# Mutating a nanobody against an rRNA methyltransferase

The target was ribosomal RNA large subunit methyltransferase H from Eubacteriales. Its site comprised one face of a helix, the neighbouring strand and nearby loop residues.

Target sequence: MVKIKIVCVGKLKEDFYLKAQAEYVKMLGRFCDITVEELPDEPLSNVRGEKAELAVKEAEGKRILSKCEGFVIACDVAAKQLSSEEFAQKTDALMTDGNSTLCFVIGGSLGLSQEVLSRADMRLSVSKMTLPHRLFRIVLLEQVFRAFKIINHETYHK

Starting nanobody (VHH): EVQLVESGGGLVQAGESLRLSCAASGSLSRILVMGWYRQPPGKQREGVAAITSDGSTDYAESVKGRFAISKANAKNTVYLQMNSLRPEDTAVYYCKVFDEYRGYWGQGTQVTVSS

Computed backbone of the complex, before any changes:
Amino acid sequence: MVKIKIVCVGKLKEDFYLKAQAEYVKMLGRFCDITVEELPDEPLSNVRGEKAELAVKEAEGKRILSKCEGFVIACDVAAKQLSSEEFAQKTDALMTDGNSTLCFVIGGSLGLSQEVLSRADMRLSVSKMTLPHRLFRIVLLEQVFRAFKIINHETYHK
Amino acid sequence: EVQLVESGGGLVQAGESLRLSCAASGSLSRILVMGWYRQPPGKQREGVAAITSDGSTDYAESVKGRFAISKANAKNTVYLQMNSLRPEDTAVYYCKVFDEYRGYWGQGTQVTVSS
Repeated sequence: MVKIKIVCVGKLKEDFYLKAQAEYVKMLGRFCDITVEELPDEPLSNVRGEKAELAVKEAEGKRILSKCEGFVIACDVAAKQLSSEEFAQKTDALMTDGNSTLCFVIGGSLGLSQEVLSRADMRLSVSKMTLPHRLFRIVLLEQVFRAFKIINHETYHK
Repeated sequence: EVQLVESGGGLVQAGESLRLSCAASGSLSRILVMGWYRQPPGKQREGVAAITSDGSTDYAESVKGRFAISKANAKNTVYLQMNSLRPEDTAVYYCKVFDEYRGYWGQGTQVTVSS
């Protein structure tokens, strides 16, 4: 059973996000060992300017790196987009190639540090549109679930 | 500092029933998902059943209609009622609990179904 690890910055604060995450974690349990690792974000209340924003990204990035394992996929809006079918094919190929852990990384509101992007084995964009990072986590879980439904030839994706 | 204690495993004949339980204790936040996995001899661990705090359930196709997952939220306890057991249900059964932040695994309990 492959391990799917979601390393993410910030907490889900809204009950509806927590319930949505729980639903996907439940449904994914048949296919993989799903783990969600929430990391503290940096306070943004007085962060102004590029240098200060870079320092926040770097601090969050070091926490992310401490939790990365296996094949690391950085979620980055500037990266290449895949269709649901392409993402399923890629996920299946990674598992067949002997990767026992696929580690998805989601940055905080300022995005990922260059150090995290350099560590990543692959970059993935789900959408060119900007999403709040908490909502993005839910979207990512849906896409991972959809990929497993496709891989296992179960009716879901149309 | 989180402990999951599984119980109820054992040796039974095909067609019989067992009830597994798992109690979670320690420094947990609110539990959102509880579930059961199993590892058959010489095979990879596989998901069996899961339940959310709101009572939504999911089952592996191979156990649907025979196994029933339930919970006691006040006790942080999940149960697996296993009916009409078959030799292929022989496995180490693991409890998994997911709170608001992370998942935790139990140590496992052996279930052996003889023909």

Numbering ran sequentially along each chain, without an antibody numbering scheme. All structures and binding effects described here were computed and, however reasonable they look, were not measured. Each mutant was made from, and compared with, the working design, meaning the best sequence up to that point.

## CDR3 and CDR1 against the strand and helix

The first mutation, K96F, replaced a CDR3 lysine that formed a salt bridge with target Asp33 and a hydrogen bond to the backbone of target Ile34. It was predicted to destabilize the complex severely and was dropped. The mutant could not be placed reliably on the target. Phenylalanine has neither a charge nor a side-chain hydrogen-bond donor, so it probably left both partners unsatisfied.

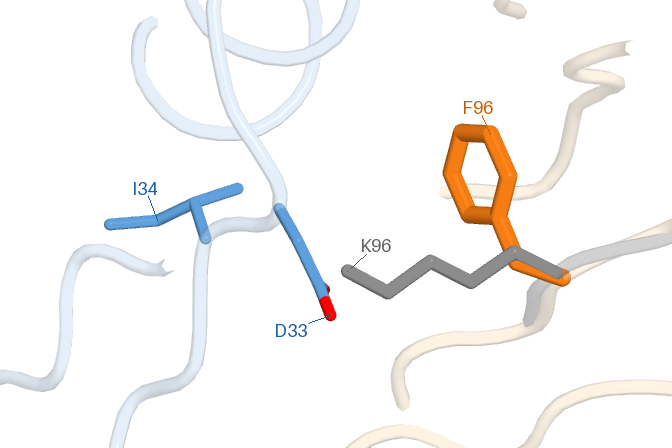
K96F laid onto the earlier pose, with the old side chain in gray, the new one in orange, and target Asp33 and Ile34 in blue. Only one of the repeated predictions is pictured each time, with dashes for its possible hydrogen bonds; a bond that most other predictions lack is treated as absent in the text.

Y101W enlarged the CDR3 aromatic residue that rested against target Lys11. By the model, this mutant was less likely to bind, so tyrosine stayed. Its position on the target was uncertain, leaving a poor fit of the larger ring as only a possible explanation.

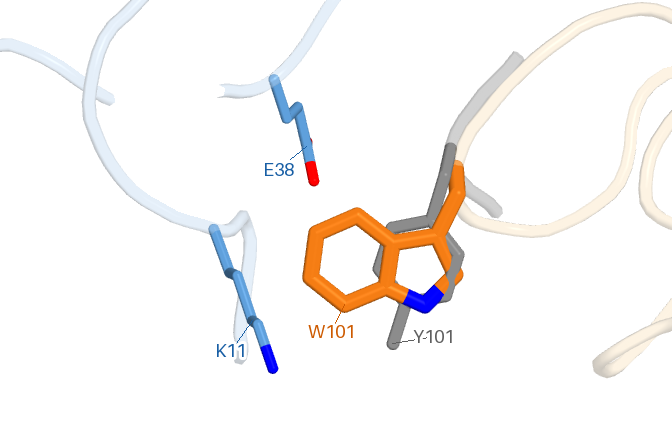
Y101W with target Lys11 and Glu38.

In CDR1, R30N changed the binder arginine that paired with target Asp15. The mutation was computed to be unfavorable and was set aside. Asparagine found no lasting partner, and a separate salt bridge, from binder Asp58 to the target's own Arg30, also disappeared. Engaging target Asp15 likely required the length and charge of arginine.

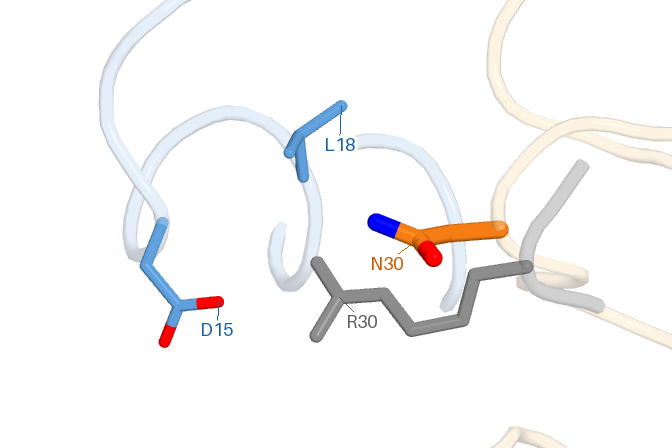
Binder mutation R30N with target Asp15 and Leu18.

F98L put a smaller hydrophobic residue in place of the CDR3 phenylalanine lying against target Val25. The model made binding far less likely, and the starting sequence remained the working design. No dependable bound arrangement emerged, although the result suggested that hydrophobicity alone was not enough here.

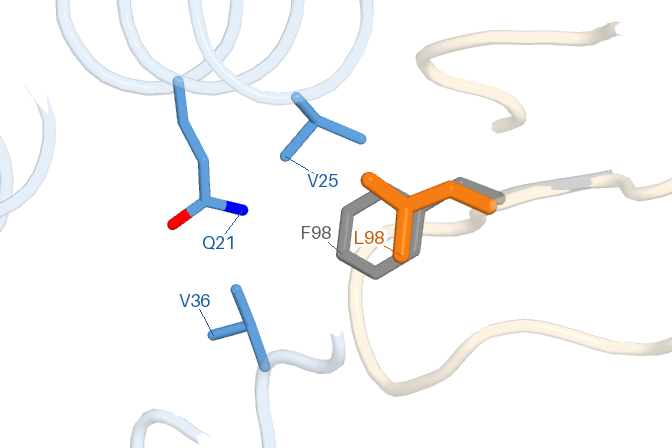
F98L laid onto the earlier pose, with target Gln21, Val25 and Val36.

F98N exchanged the same ring on target Val25 for a small polar amide. This was predicted to stabilize the complex greatly, and the mutant became the working design. Binder Asn98 still touched target Val25. Elsewhere, binder Thr52 met target Glu23, binder Lys96 gained a hydrogen bond to target Thr35, and binder Glu100 formed a salt bridge with target Lys11, against which binder Tyr101 no longer packed. A compact polar residue may have let CDR3 settle along the strand in a way that leucine did not.

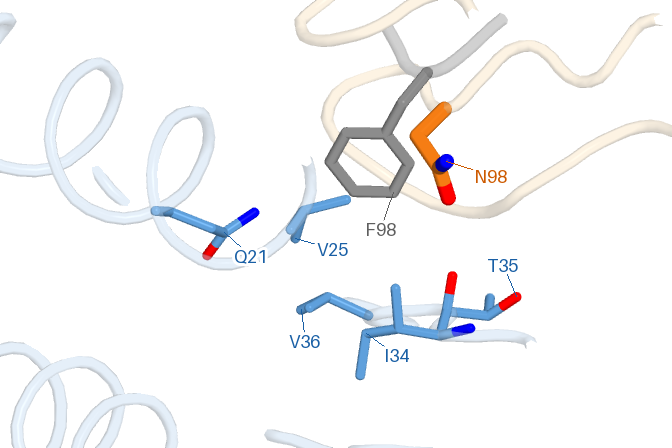
F98N with target Gln21, Val25, Ile34, Thr35 and Val36.

## CDR1 and CDR2 on the helix face

L32M lengthened the CDR1 side chain in contact with target Leu18. It was computed to be unfavorable, and leucine was kept. Methionine reached both Leu18 and Ala22 of the target, but the salt bridge from binder Glu100 to target Lys11 was lost. The extra contact perhaps came at the cost of disturbing CDR3.

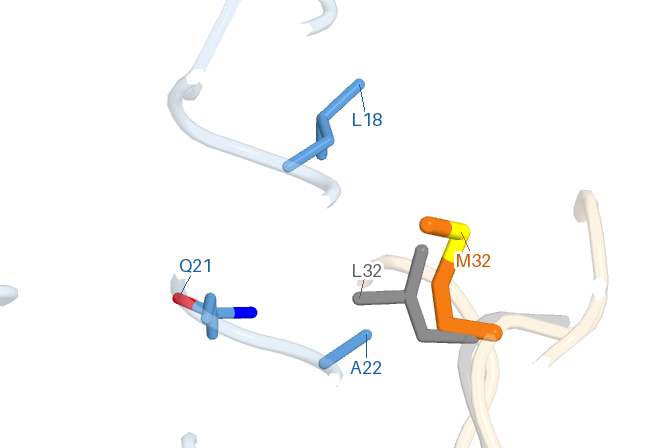
L32M with target Leu18, Gln21 and Ala22.

D54P and S56E were made together in CDR2. Binder Asp54 had lain against target Lys19 in a salt bridge, while binder Ser56 had hydrogen-bonded to target Glu23 and Lys26. The pair was predicted to destabilize the complex strongly and was discarded. The model gave no trustworthy placement. Proline may have strained the loop, or glutamate may have repelled target Glu23, but their effects could not be separated.

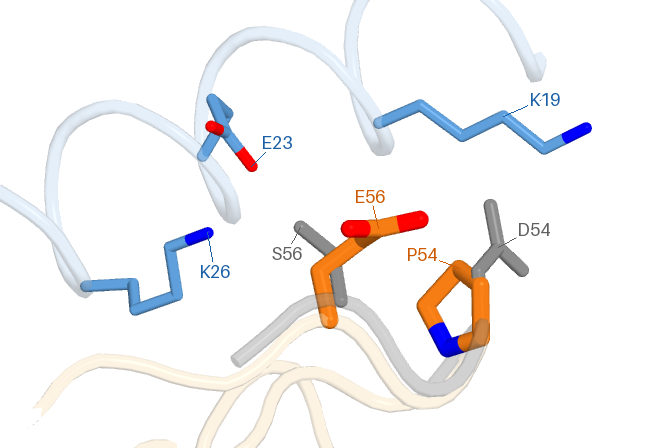
D54P and S56E with target Lys19, Glu23 and Lys26.

D58L removed the charge from a CDR2 aspartate that leaned on target Lys26 and paired with target Arg30. This mutant was much less likely to bind, by the model, so aspartate remained. Its contacts could not be assigned with confidence. A hydrocarbon side chain was presumably a poor partner for two positively charged residues.

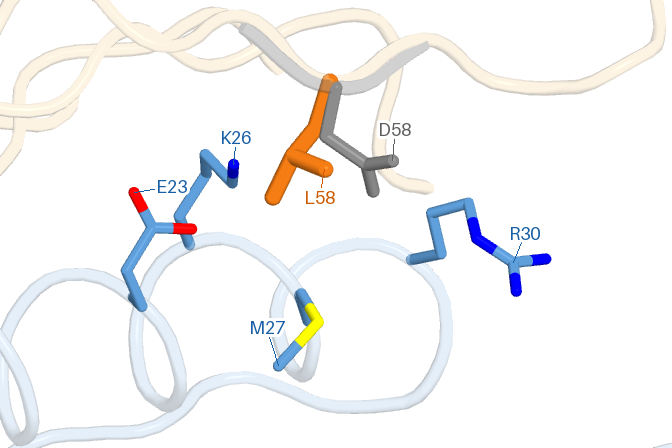
D58L laid onto the earlier pose, with target Glu23, Lys26, Met27 and Arg30.

## CDR3 along the strand, and the CDR2 turn

E100Q turned the CDR3 glutamate paired with target Lys11 into a neutral amide. The change was computed to be favorable and was carried forward. Gln100 packed against target Lys11, Leu18 and Glu38, and hydrogen-bonded to target Glu38 and the backbone of target Leu12. Binder Arg30 also gained contact with target Leu18, while binder Tyr101 lost a hydrogen bond to target Lys11. The amide, which can donate hydrogen bonds and would not repel target Glu38, apparently offered more than the salt bridge had.

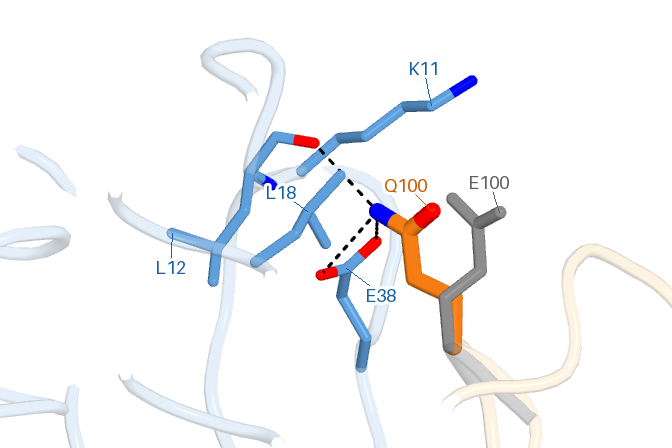
E100Q with target Lys11, Leu12, Leu18 and Glu38.

N98V substituted a branched hydrophobic residue for the binder asparagine beside target Val25. A large destabilization was predicted, and asparagine was retained. Valine kept that contact, and binder Asp54 gained a salt bridge with target Lys19. However, binder Leu32 and Gln100 lost their packing against target Leu18 and Lys11, respectively, and binder Lys96 lost its bond to target Thr35. Since phenylalanine, asparagine and valine all touched target Val25, this position probably mattered through how it seated the surrounding loops.

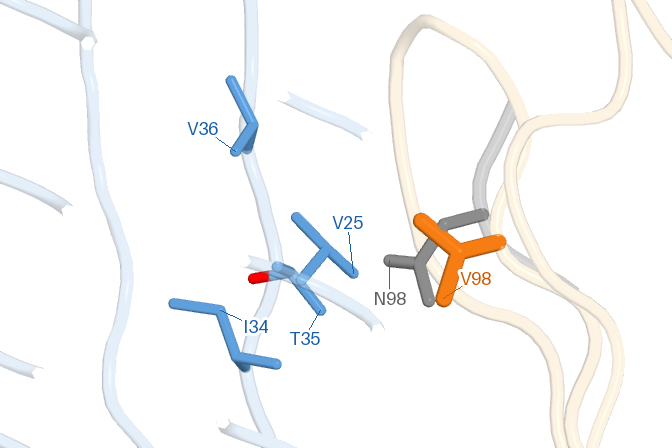
N98V with target Val25, Ile34, Thr35 and Val36.

The next mutant combined D54Q and K96L. In the working design, binder Asp54 sat near the like charge of target Glu23, and binder Lys96 bonded to target Asp33, Thr35 and the Ile34 backbone. The combination was computed to be highly unfavorable, and neither mutation was kept. Gln54 rested on target Lys19 and binder Gln44 gained packing against target Met1, but Leu96 only grazed target Ile34. Binder Asn98 and Gln100 stopped packing against target Val25 and Glu38, respectively. Losing the lysine was a plausible cause, though this mutant did not isolate it.

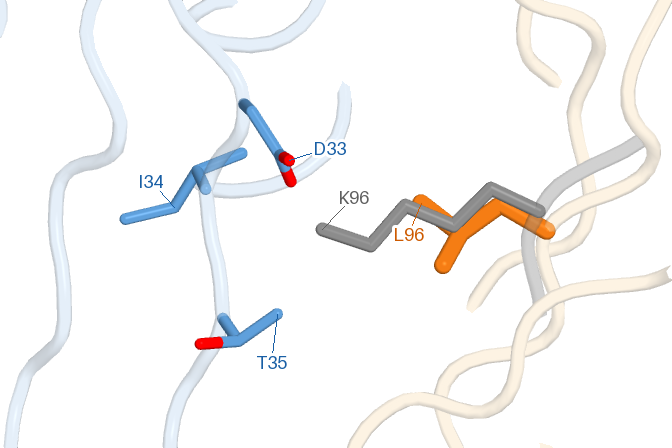
K96L with target Asp33, Ile34 and Thr35.

K96M changed only that lysine, with its bonds to target Asp33, Ile34 and Thr35, to an uncharged residue of similar shape. By the model, binding became far less likely, and lysine stayed. Methionine made no persistent target contact, and binder Asp54 moving clear of target Glu23 did not compensate. Together with K96F, this pointed to the charged amino group as the essential feature.

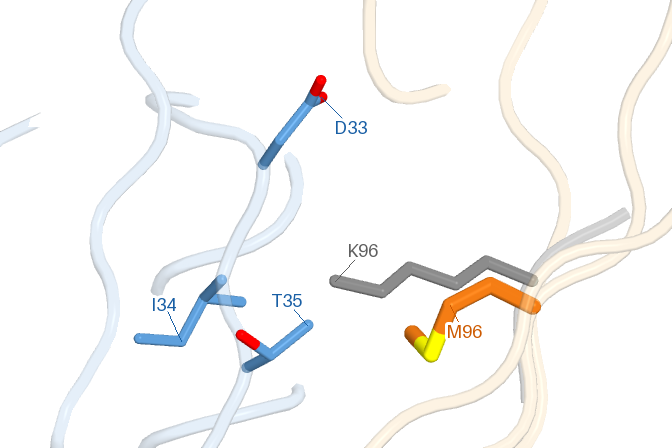
K96M with target Asp33, Ile34 and Thr35.

Y101N and G103S were introduced together in CDR3. Binder Tyr101 had packed against target Glu38 and shared a backbone-to-backbone hydrogen bond with it, whereas binder Gly103 had scarcely reached target Thr35. The pair was predicted to stabilize the complex, and both entered the working design. Asn101 preserved the backbone bond without the packing. Ser103 bonded to target Thr35 through both backbone and side chain, while binder Lys96 gave up its bond to that threonine. The serine may have secured the loop along the strand, but neither mutation was tested alone.

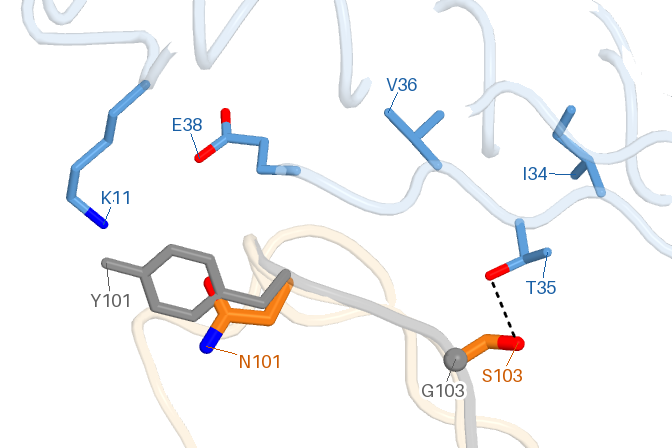
Y101N and G103S with target Lys11, Ile34, Thr35, Val36 and Glu38.

## CDR2 beside the charged helix residues

D54E extended the binder aspartate that now only brushed target Lys19. Predicted stability was essentially unchanged, and the working design kept aspartate. Glutamate packed against that lysine, but the added contact seemed to contribute little.

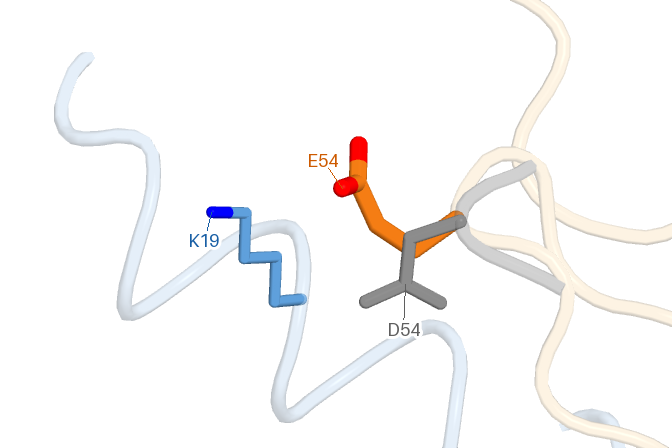
D54E with target Lys19.

S56W placed a bulky ring where the binder serine hydrogen-bonded to target Glu23 and Lys26. It was computed to be strongly unfavorable and was not adopted. Tryptophan made only glancing contact with those residues. The salt bridge from binder Asp58 to target Arg30 and the backbone bond from binder Ser103 to target Thr35 were also lost, suggesting that the ring shifted the nanobody more widely.

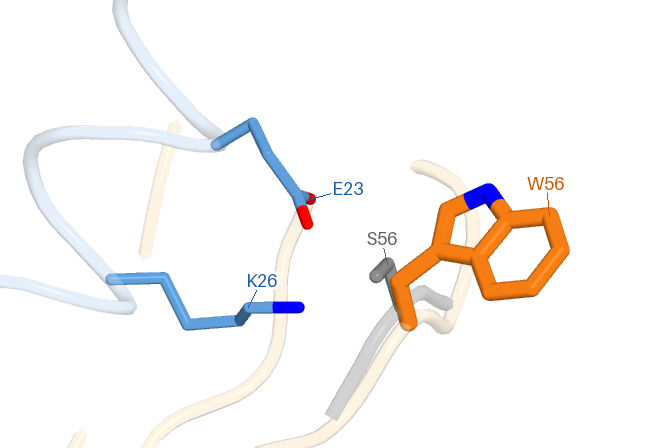
S56W with target Glu23 and Lys26.

## The whole interface

The best design carried F98N, E100Q, Y101N and G103S. By the model, it was far more likely to bind than the starting nanobody, and its interface was predicted with confidence.

Final sequence: EVQLVESGGGLVQAGESLRLSCAASGSLSRILVMGWYRQPPGKQREGVAAITSDGSTDYAESVKGRFAISKANAKNTVYLQMNSLRPEDTAVYYCKVNDQNRSYWGQGTQVTVSS

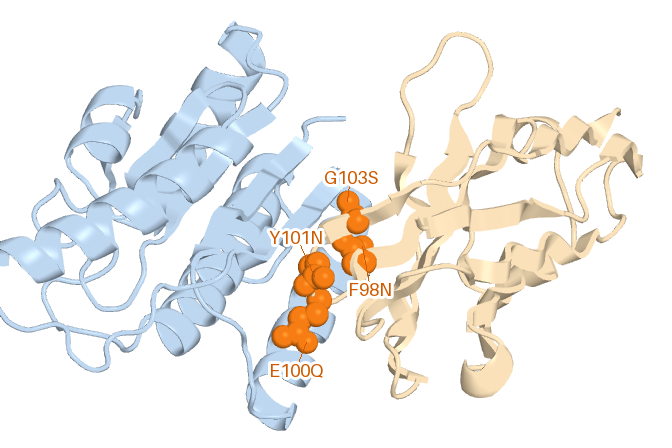
The final complex, with the target in pale blue, the binder in pale orange and the side chains that differ from the start as orange spheres.

Along the target strand, the predictions favored a polar CDR3. Its key features were a lysine at binder position 96 for target Asp33 and the Ile34 backbone, a small amide at 98 beside target Val25, and a neutral amide at 100 for target Glu38 and the Leu12 backbone. Binder Asn101 and Ser103 were favored as a pair, hydrogen-bonding to target Glu38 and Thr35.

On the helix, the predictions favored complementary charges, with binder Arg30 facing target Asp15 and binder Asp58 facing target Arg30. Between them, binder Leu32 covered target Leu18, and the small hydroxyl of binder Ser56 linked target Glu23 and Lys26. Binder position 54 accepted either acidic residue. The changes to avoid in the binder, by the model, were hydrophobic replacements for Asp58, Lys96 or Asn98, tryptophan at 56 or 101, methionine at 32 and a short neutral side chain at 30.